Substitutions in an antibody Fv against a bacterial sulfurtransferase

Target, a sulfurtransferase from a Piscirickettsiaceae bacterium: MDISEIELDEYGFMKNHLQWSKAIGQALAKKDEIELTQAHWDIILFMQAYYDQYNHQPNARLFGQAIKKSLGAEKGSSIYLYKLFPDGPLKLANKYAGLPIPPSCI

Starting antibody Fv: VH: EVQLEQSGAELMKPGASVKISCKATGYTFTLYNIEWIKQRPGHSLEWIGEITPLFGKDYYNEKVKGKVTFTADASSNTAYMQLSSLTSEDSAVYYCARRLRFVSYWGQGTTLTVSS VL: DIELTQSPATLSVTPGDSVSLSCRASQSVGENLHWYQQKSHESPRLLIKYASTLESGIPSRFSGSGSGTDFTLSINSVETEDFGVYFCQQSKTRPYTFGGGTKLDIK

Structure prediction before any mutation:
């Protein structure tokens, strides 16, 4: 995937989330040396559903709690999420979802 | 493989109720909304409403208020739409469709015929 | 409710022709407009999302343009498999309304 045509901000986040596709999300993750599995996609797509519903991101605490309520206790645990997204689950899930960088992650 | 399998055709009398099912496979059921769409013969598509399994909230088109009720069973990955007090105007093909931001997959449709 | 008006209602063409289908919204929907194809006796299929983004697996002869209230679906060099009805849908405001459709017929 060639992401050179996609406008990114200074943090590497997409400026226009309407241009997003799974291929772009995968390319962004590959640049961070993360291979996206179905487990990753569940969390990334959760963030898109959340943003579509509320038009803002949760904070890190609410992120895990909301995942636990929606996808189950294991997937909402800090251990599970940090294993998938070592540099920060809220930050990276939003990055690979093509959403703005959460204010709490700046 | 993402699939939405709907229940079979229904022939109903006016005044009855009917429940149409939409079984989802091939994806994480709670992450996507399920939309219901009506198409009368020779007419365009009409948005009936949606179920949001992730948030437990349903949205209905005002035009179907009181006629339609949505339910979902996460353990069977199945969404339901019940229509009550059927009239001939309810005769149509009903689709369920999967939405996250946009509709990406459609069920095969369920034909409902209401006649005396 | 946001009303979507599609034109023309019917468009008769020969395979190889290029065509443009119009969708106009009664108020701005930004880029929240999607295009579907419905062939006879089939469910609709997503072609274009967000006005101009081609869905995976859709042939590149399909393209979309526009924003706000005026939108166009273009088919470059129509093939026999393209005949059917085309619908637009807005997803900015519930109810997520559909246009009346444009029927693409063989001449």
């Amino acid at each position: 995937m060639d992401i050179s045509e996609i406008e990114l901000d200074e943090y590497g986040f997409m400026k226009n989330h309407l241009q997003w596709s799974k291929a772009i999300g995968q390319a962004l993750a590959k640049k961070d040396e993360i291979e996206l599995t179905q487990a990753h996609w569940d969390i990334i797509l959760f963030m898109q559903a959340y943003y579509d519903q509320y038009n803002h991101q949760p904070n890190a605490r609410l992120f895990g709690q909301a995942i636990k309520k929606s996808l189950g206790a294991e997937k909402g645990s800090s251990i599970y999420l940090y294993k998938l997204f070592p540099d920060g689950p809220l930050k990276l899930a939003n990055k690979y979802a093509g959403l703005p960088i959460p204010p709490s992650c700046i | 493989e993402v699939q939405l399998e709907q229940s079979g055709a229904e022939l109903m009398k006016p005044g009855a109720s009917v429940k149409i099912s939409c079984k989802a496979t091939g994806y994480t059921f709670t992450l996507y909304n399920i939309e219901w769409i009506k198409q009368r013969p020779g007419h365009s598509l009409e948005w009936i409403g949606e179920i949001t399994p992730l948030f437990g909230k349903d949205y209905y088109n005002e035009k179907v208020k009181g006629k339609v009720t949505f339910t979902a069973d996460a353990s069977s990955n199945t969404a339901y739409m019940q229509l009550s007090s059927l009239t001939s105007e309810d005769s149509a093909v009903y689709y369920c469709a999967r939405r996250l931001r946009f509709v990406s997959y459609w069920g095969q449709g369920t034909t409902l015929t209401v006649s005396s | 409710d946001i009303e979507l008006t599609q034109s023309p209602a019917t468009l008769s063409v020969t395979p190889g022709d290029s065509v443009s289908l119009s969708c106009r919204a009664s108020q701005s929907v930004g880029e929240n407009l999607h295009w579907y194809q419905q062939k006879s006796h089939e469910s609709p299929r997503l072609l274009i999302k967000y006005a101009s983004t081609l869905e995976s697996g859709i042939p590149s002869r399909f393209s979309g343009s526009g924003s706000g209230t005026d939108f166009t679906l273009s088919i470059n060099s129509v093939e026999t498999e393209d005949f059917g009805v085309y619908f637009c849908q807005q997803s900015k405001t519930r109810p997520y309304t559909f246009g009346g459709g444009t029927k693409l017929d063989i001449k």

The target site is mostly helical. It combines hydrophobic and aromatic residues (Leu18, Leu45, Phe46, Ala49, Tyr50, Tyr54, Leu71) with polar and acidic ones (His17, Gln38, Asp42, Gln48, Asp52, Gln53, Ser70), plus Leu99 in a loop. Numbering runs sequentially along each chain and follows no antibody scheme.

All structures and binding effects here are computed, not measured, and may be mistaken. Each mutant is compared with the parent sequence, the best design so far, and replaces it only if predicted to be better.

Problem. Only predicted improvements are kept. Does heavy-chain Leu54Val/light-chain Glu31Ile qualify?

Solution. It does not; predicted binding falls sharply. In the parent sequence, Leu54 of CDR-H2 rests against target Phe46 and Ser70, and Glu31 of CDR-L1 against target Leu18. The mutant cannot be placed reliably on the target. Valine may be too short for its patch, but either substitution could be responsible.

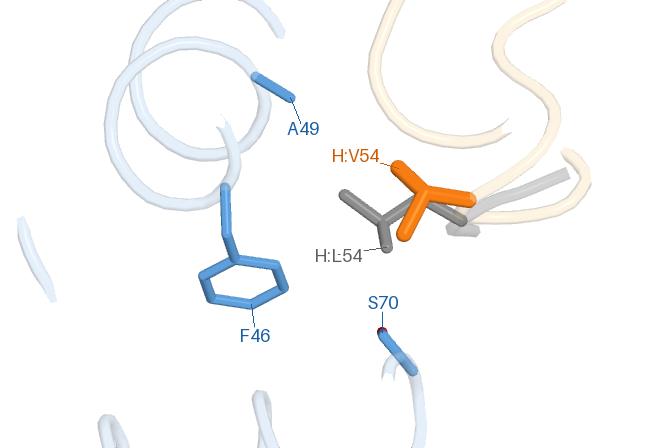
Heavy-chain Leu54Val near target Phe46, Ala49 and Ser70, with the old side chain gray, the new one orange and target residues blue. Throughout, dashed lines are the polar contacts of just the one model drawn; only those that persist from model to model count as bonds in the text.

Problem. Is heavy-chain Thr28Ser/Leu31Phe predicted to bind more tightly than the parent sequence?

Solution. Yes, and both CDR-H1 substitutions are carried forward. Thr28 hydrogen-bonds to target Asp42, whereas serine only grazes target Gln38 and Leu45. Phe31 covers the same target residues as leucine: Asp42, Leu45, Phe46 and Leu71. Its broader ring may fill this largely greasy surface better, though the pair cannot be separated. Other contacts shift too, including a new hydrogen bond from the heavy-chain Arg101 backbone to target Asp52.

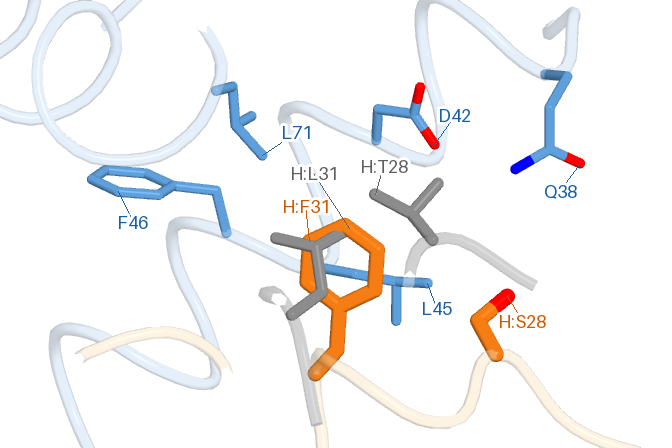
Heavy-chain Thr28Ser/Leu31Phe with target Gln38, Asp42, Leu45, Phe46 and Leu71.

Problem. What is the predicted binding outcome of heavy-chain Leu100Ile?

Solution. A reduction. Leu100 of CDR-H3 lies against target Gln48 and Asp52, but isoleucine only brushes Asp52. The hydrogen bond from heavy-chain Tyr59 to target Gln53 also disappears. Isoleucine has the same volume as leucine but branches nearer the backbone, so shape probably matters here.

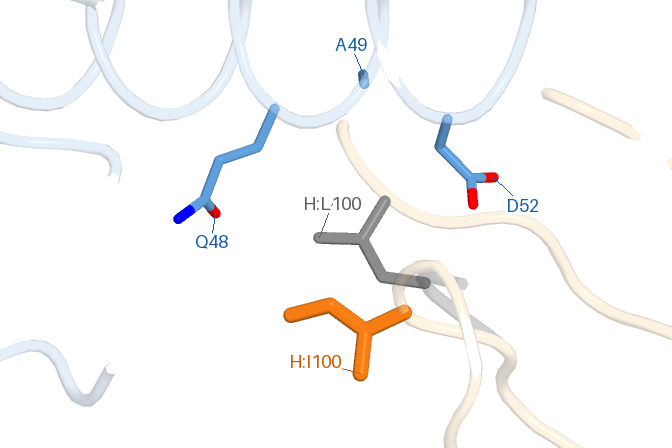
Heavy-chain Leu100Ile with target Gln48, Ala49 and Asp52.

Problem. What change in binding is expected from heavy-chain Tyr59Arg?

Solution. None. Tyr59 of CDR-H2 hydrogen-bonds to target Gln53, while arginine makes only glancing contact with it. The bond appears to contribute little, perhaps because water can satisfy the same groups. The parent sequence keeps its tyrosine.

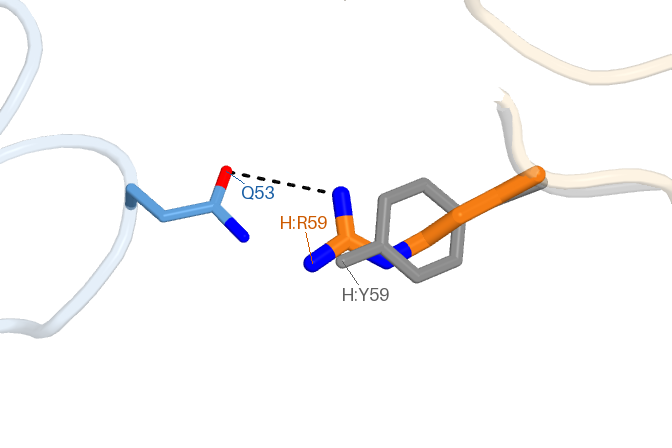
Heavy-chain Tyr59Arg with target Gln53.

Problem. Does heavy-chain Tyr32Met/Leu100Gln qualify as a predicted improvement?

Solution. It does not; modelled binding goes down. Tyr32 of CDR-H1 leans on target Leu45, and methionine finds no lasting contact. Gln100 gives up leucine's packing against target Gln48 and Asp52, just skimming the latter. Both flexible replacements lose contact, so the cost cannot be assigned to one.

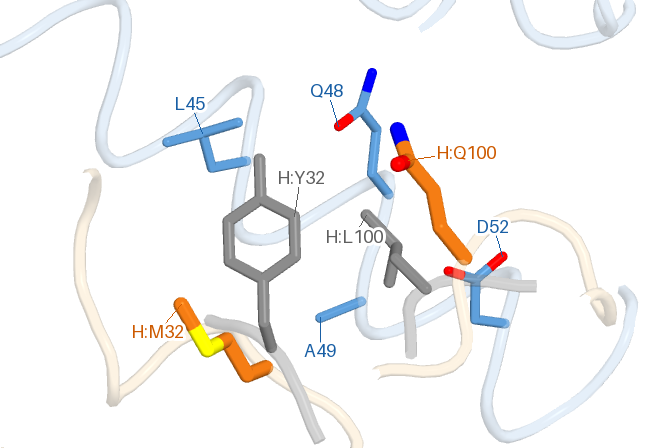
Heavy-chain Tyr32Met/Leu100Gln with target Leu45, Gln48, Ala49 and Asp52.

Problem. Is heavy-chain Tyr32Val expected to bind more tightly than the parent sequence?

Solution. No; predicted binding is much weaker. The tyrosine contact with target Leu45 gives way to a model with no dependable binding arrangement. That is a large effect for a modest contact, suggesting that tyrosine also supports the neighboring antibody loops in a way that small, branched valine cannot.

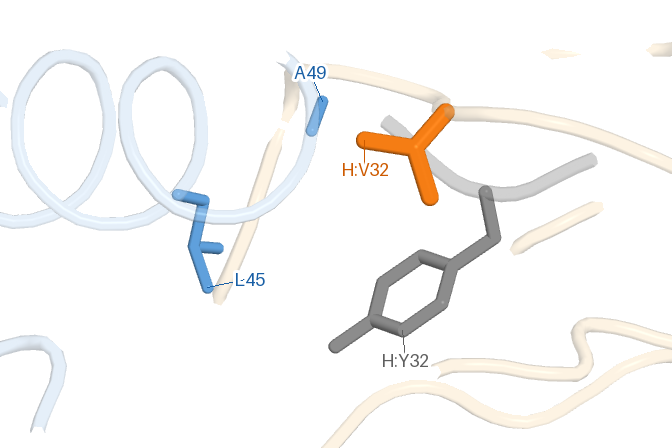
Heavy-chain Tyr32Val with target Leu45 and Ala49.

Problem. What is the computed binding outcome of heavy-chain Leu54Ile?

Solution. An improvement, and Ile54 joins the parent sequence. Leucine contacts target Phe46 and Ser70, while isoleucine contacts Ser70 and Leu71. Moving the branch appears to fit the side chain better against this helical patch. The gain comes despite light-chain Lys49 losing its packing against target Leu18.

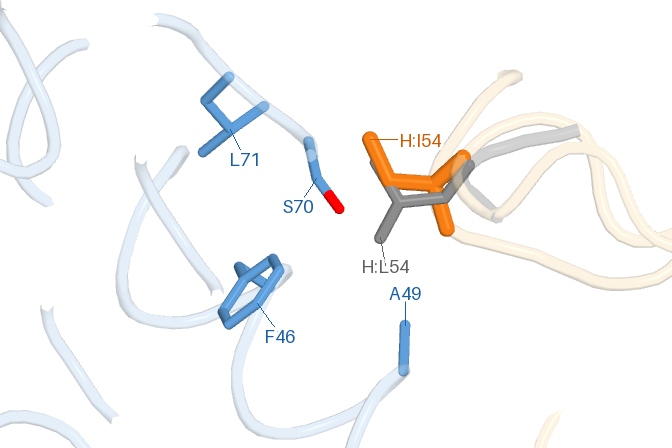
Heavy-chain Leu54Ile with target Phe46, Ala49, Ser70 and Leu71.

Problem. Describe the predicted binding consequence of heavy-chain Tyr32Phe.

Solution. Decline. In the current parent sequence, Tyr32 only lightly meets target Leu45 and Gln48, and phenylalanine actually sits more firmly on Leu45. Elsewhere, heavy-chain Arg101 gains contact with target His17, while light-chain Thr53 leaves target Leu18. These contacts do not explain the loss, but the missing hydroxyl evidently matters to the model, so a ring alone seems insufficient.

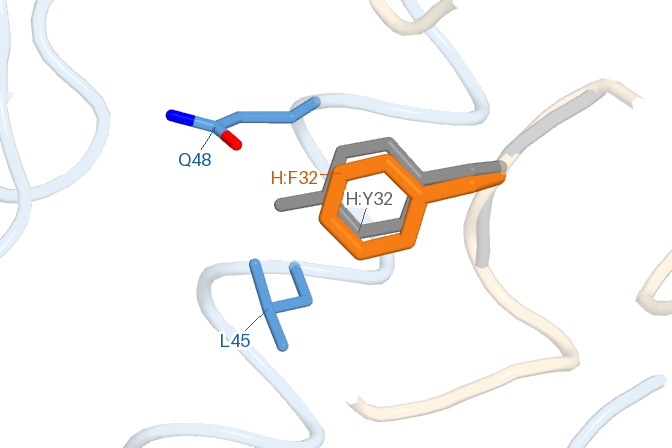
Heavy-chain Tyr32Phe with target Leu45 and Gln48.

Problem. If a predicted gain is required, does heavy-chain Arg101Leu qualify?

Solution. It does not; predicted binding drops. This CDR-H3 position keeps its backbone hydrogen bond to target Asp52, and leucine adds packing against that residue. Light-chain Thr53 again loses target Leu18. The local contacts show no obvious defect, but removing a positive charge beside an aspartate is a plausible cost.

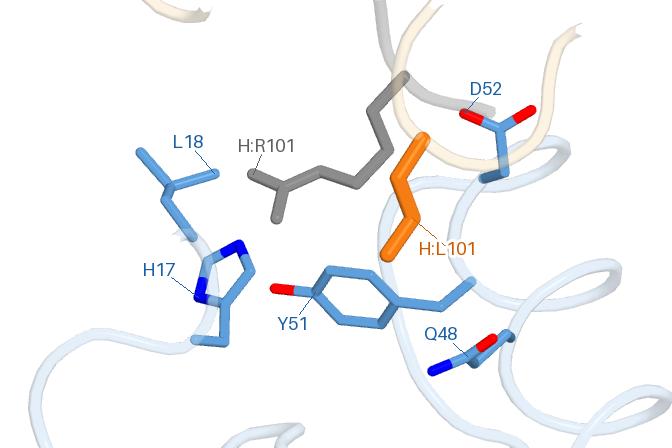
Heavy-chain Arg101Leu with target His17, Leu18, Gln48, Tyr51 and Asp52.

Problem. Does heavy-chain Thr52Val bind more tightly than the parent sequence in the model?

Solution. Yes, it is predicted to bind far more tightly, and Val52 is carried forward. Both threonine and valine scarcely reach target Gln53, so the changes lie nearby in CDR-H2. Heavy-chain Ile54 adds packing on target Phe46 and a backbone hydrogen bond to target Ser70, and heavy-chain Phe55 gains target Tyr54. Replacing a hydroxyl with a methyl group probably helps seat the loop.

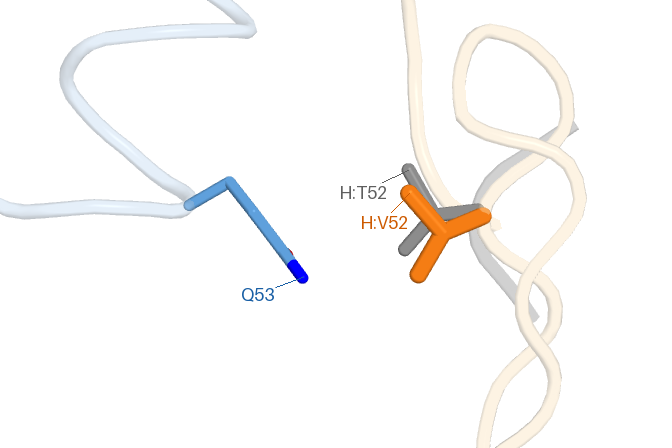
Heavy-chain Thr52Val with target Gln53.

Problem. What is the predicted outcome of heavy-chain Arg101Leu now that the parent sequence contains Val52?

Solution. A reduction again. Here arginine hydrogen-bonds to target His17 and lies against both His17 and Asp52. Leucine preserves the packing and backbone bond with Asp52 but loses His17, and heavy-chain Leu100 also parts from Asp52. Both results suggest that a long, positively charged side chain suits this polar spot.

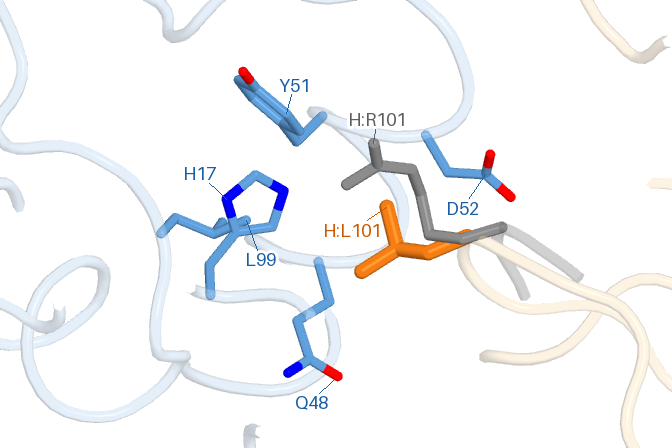
Heavy-chain Arg101Leu with target His17, Gln48, Tyr51, Asp52 and Leu99.

Problem. What is the expected binding consequence of heavy-chain Arg99Tyr?

Solution. Decline. Arg99 of CDR-H3 forms a salt bridge with target Asp52, whereas tyrosine makes no persistent target contact. Heavy-chain Leu100 also loses target Ala49. A neutral ring cannot replace the charge pairing, which is the likely reason for the loss.

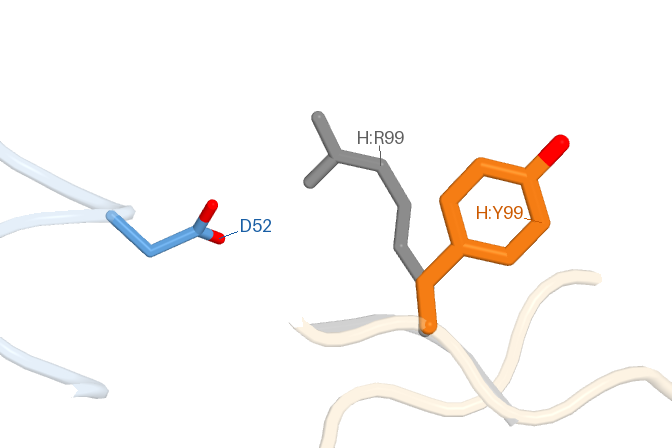
Heavy-chain Arg99Tyr with target Asp52.

Problem. Does heavy-chain Ile54Val/Phe55Tyr qualify as a predicted improvement?

Solution. It does not; computed binding drops steeply. Ile54 covers target Phe46, Ser70 and Leu71, while Phe55 nestles among target Phe46, Ala49, Tyr50, Gln53 and Tyr54. The mutant yields no trustworthy pose. Valine removes a carbon, and tyrosine may bring a hydroxyl into a snug, mostly nonpolar space. Both Val54 mutants fare badly, but neither tests that substitution alone.

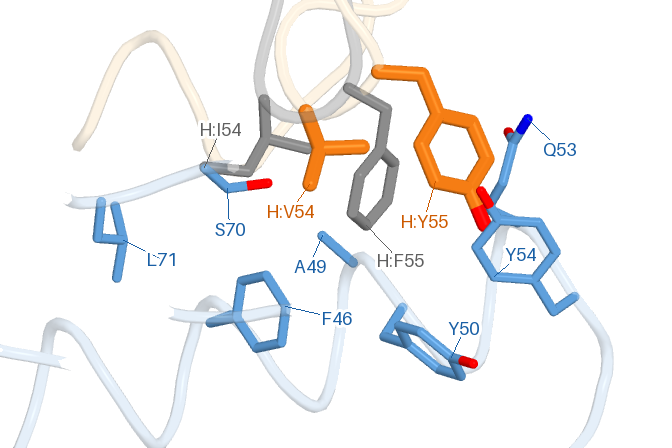
Heavy-chain Ile54Val/Phe55Tyr laid onto the parent pose, with target Phe46, Ala49, Tyr50, Gln53, Tyr54, Ser70 and Leu71.

Problem. Is heavy-chain Phe55Val predicted to bind more tightly than the parent sequence?

Solution. No; modelled binding is far weaker. Valine retains target Gln53 and Tyr54 but loses Phe46, Ala49 and Tyr50. Neighboring heavy-chain Ile54 picks up target Ala49 and lets go of Leu71. The large ring seems necessary to span this aromatic-rich surface.

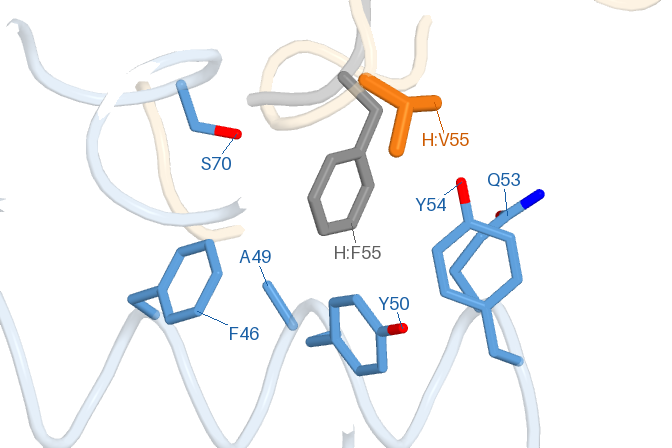
Heavy-chain Phe55Val with target Phe46, Ala49, Tyr50, Gln53, Tyr54 and Ser70.

Problem. What is the predicted binding outcome of heavy-chain Phe31Ile/Ile54Leu?

Solution. A large reduction. Phe31 spreads over target Asp42, Leu45, Phe46 and Leu71, but isoleucine holds only Leu45. Leu54 keeps target Phe46 and Ser70, including the backbone hydrogen bond, yet also loses Leu71. Contacts from CDR-H3 to target His17 and Asp52 thin out as well. Leucine is already known to rank below isoleucine at position 54, and the shrunken contact at position 31 probably adds to the cost.

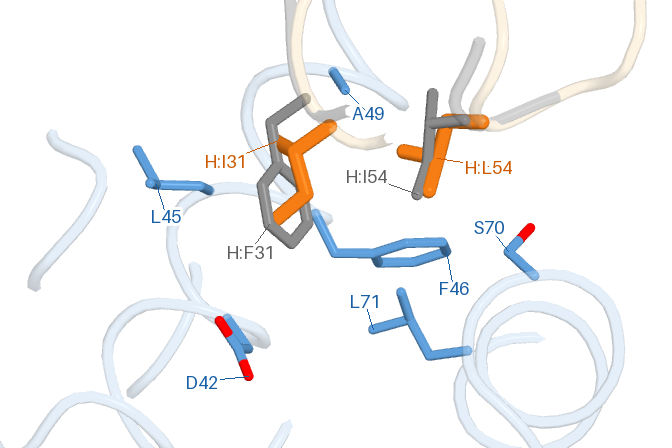
Heavy-chain Phe31Ile/Ile54Leu with target Asp42, Leu45, Phe46, Ala49, Ser70 and Leu71.

Problem. Describe the modelled binding consequence of heavy-chain Thr30Ile.

Solution. Improvement, so Ile30 is kept. Thr30 of CDR-H1 has no stable target contact, while isoleucine just reaches target Leu71. It may extend the hydrophobic cover there, although so light a touch does not fully explain the gain, especially as heavy-chain Leu100 loses target Ala49.

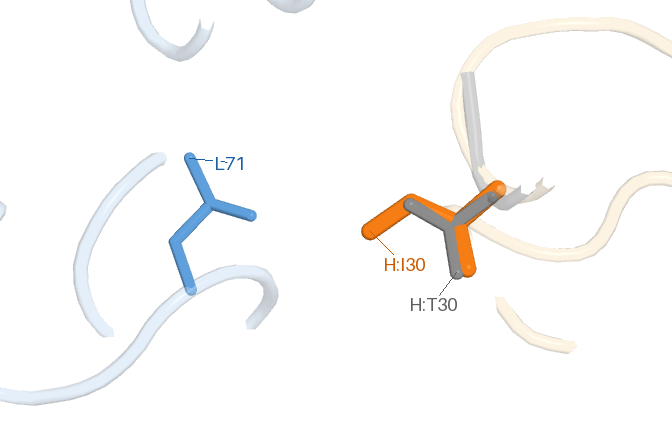
Heavy-chain Thr30Ile with target Leu71.

The best design overall carries heavy-chain Thr28Ser/Thr30Ile/Leu31Phe/Thr52Val/Leu54Ile and an unchanged light chain. It is predicted to bind far better than the starting Fv, with a confidently modelled interface.

Final sequence: VH: EVQLEQSGAELMKPGASVKISCKATGYSFIFYNIEWIKQRPGHSLEWIGEIVPIFGKDYYNEKVKGKVTFTADASSNTAYMQLSSLTSEDSAVYYCARRLRFVSYWGQGTTLTVSS VL: DIELTQSPATLSVTPGDSVSLSCRASQSVGENLHWYQQKSHESPRLLIKYASTLESGIPSRFSGSGSGTDFTLSINSVETEDFGVYFCQQSKTRPYTFGGGTKLDIK

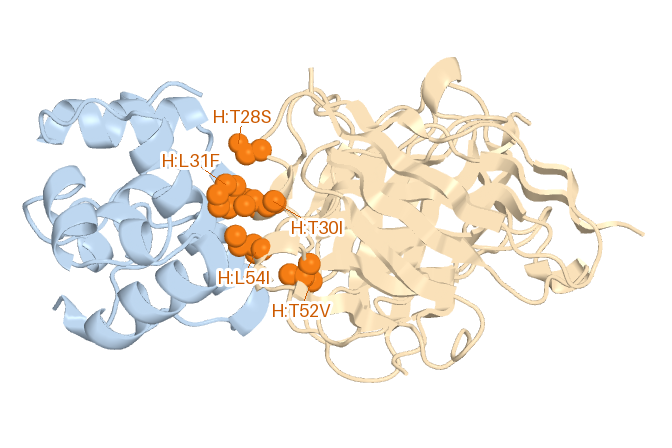
The whole final complex, with the target pale blue, the antibody pale orange and side chains that differ from the start as orange spheres.

The predictions favor close hydrophobic cover of the target surface running from Leu45 and Phe46 to Tyr54 and Leu71. On the heavy chain, Phe31, Ile54 and Phe55 provide it, with the evidence clearest for the ring at 55 and isoleucine's shape at 54. Nonpolar Val52 and Ile30 help despite little direct contact.

Around target Asp52 and His17, the predictions favor heavy-chain Arg99 and Arg101 for charge and hydrogen bonding, with Leu100 between them against target Gln48 and Asp52. Heavy-chain Phe102 and light-chain Lys49, Tyr50 and Thr53 surround target Leu18, though none is tested by substitution. Heavy-chain position 59 tolerates arginine without predicted benefit.

The models argue against shrinking heavy-chain positions 31, 54 or 55, removing either CDR-H3 arginine, reshaping Leu100, or replacing Tyr32, even with phenylalanine.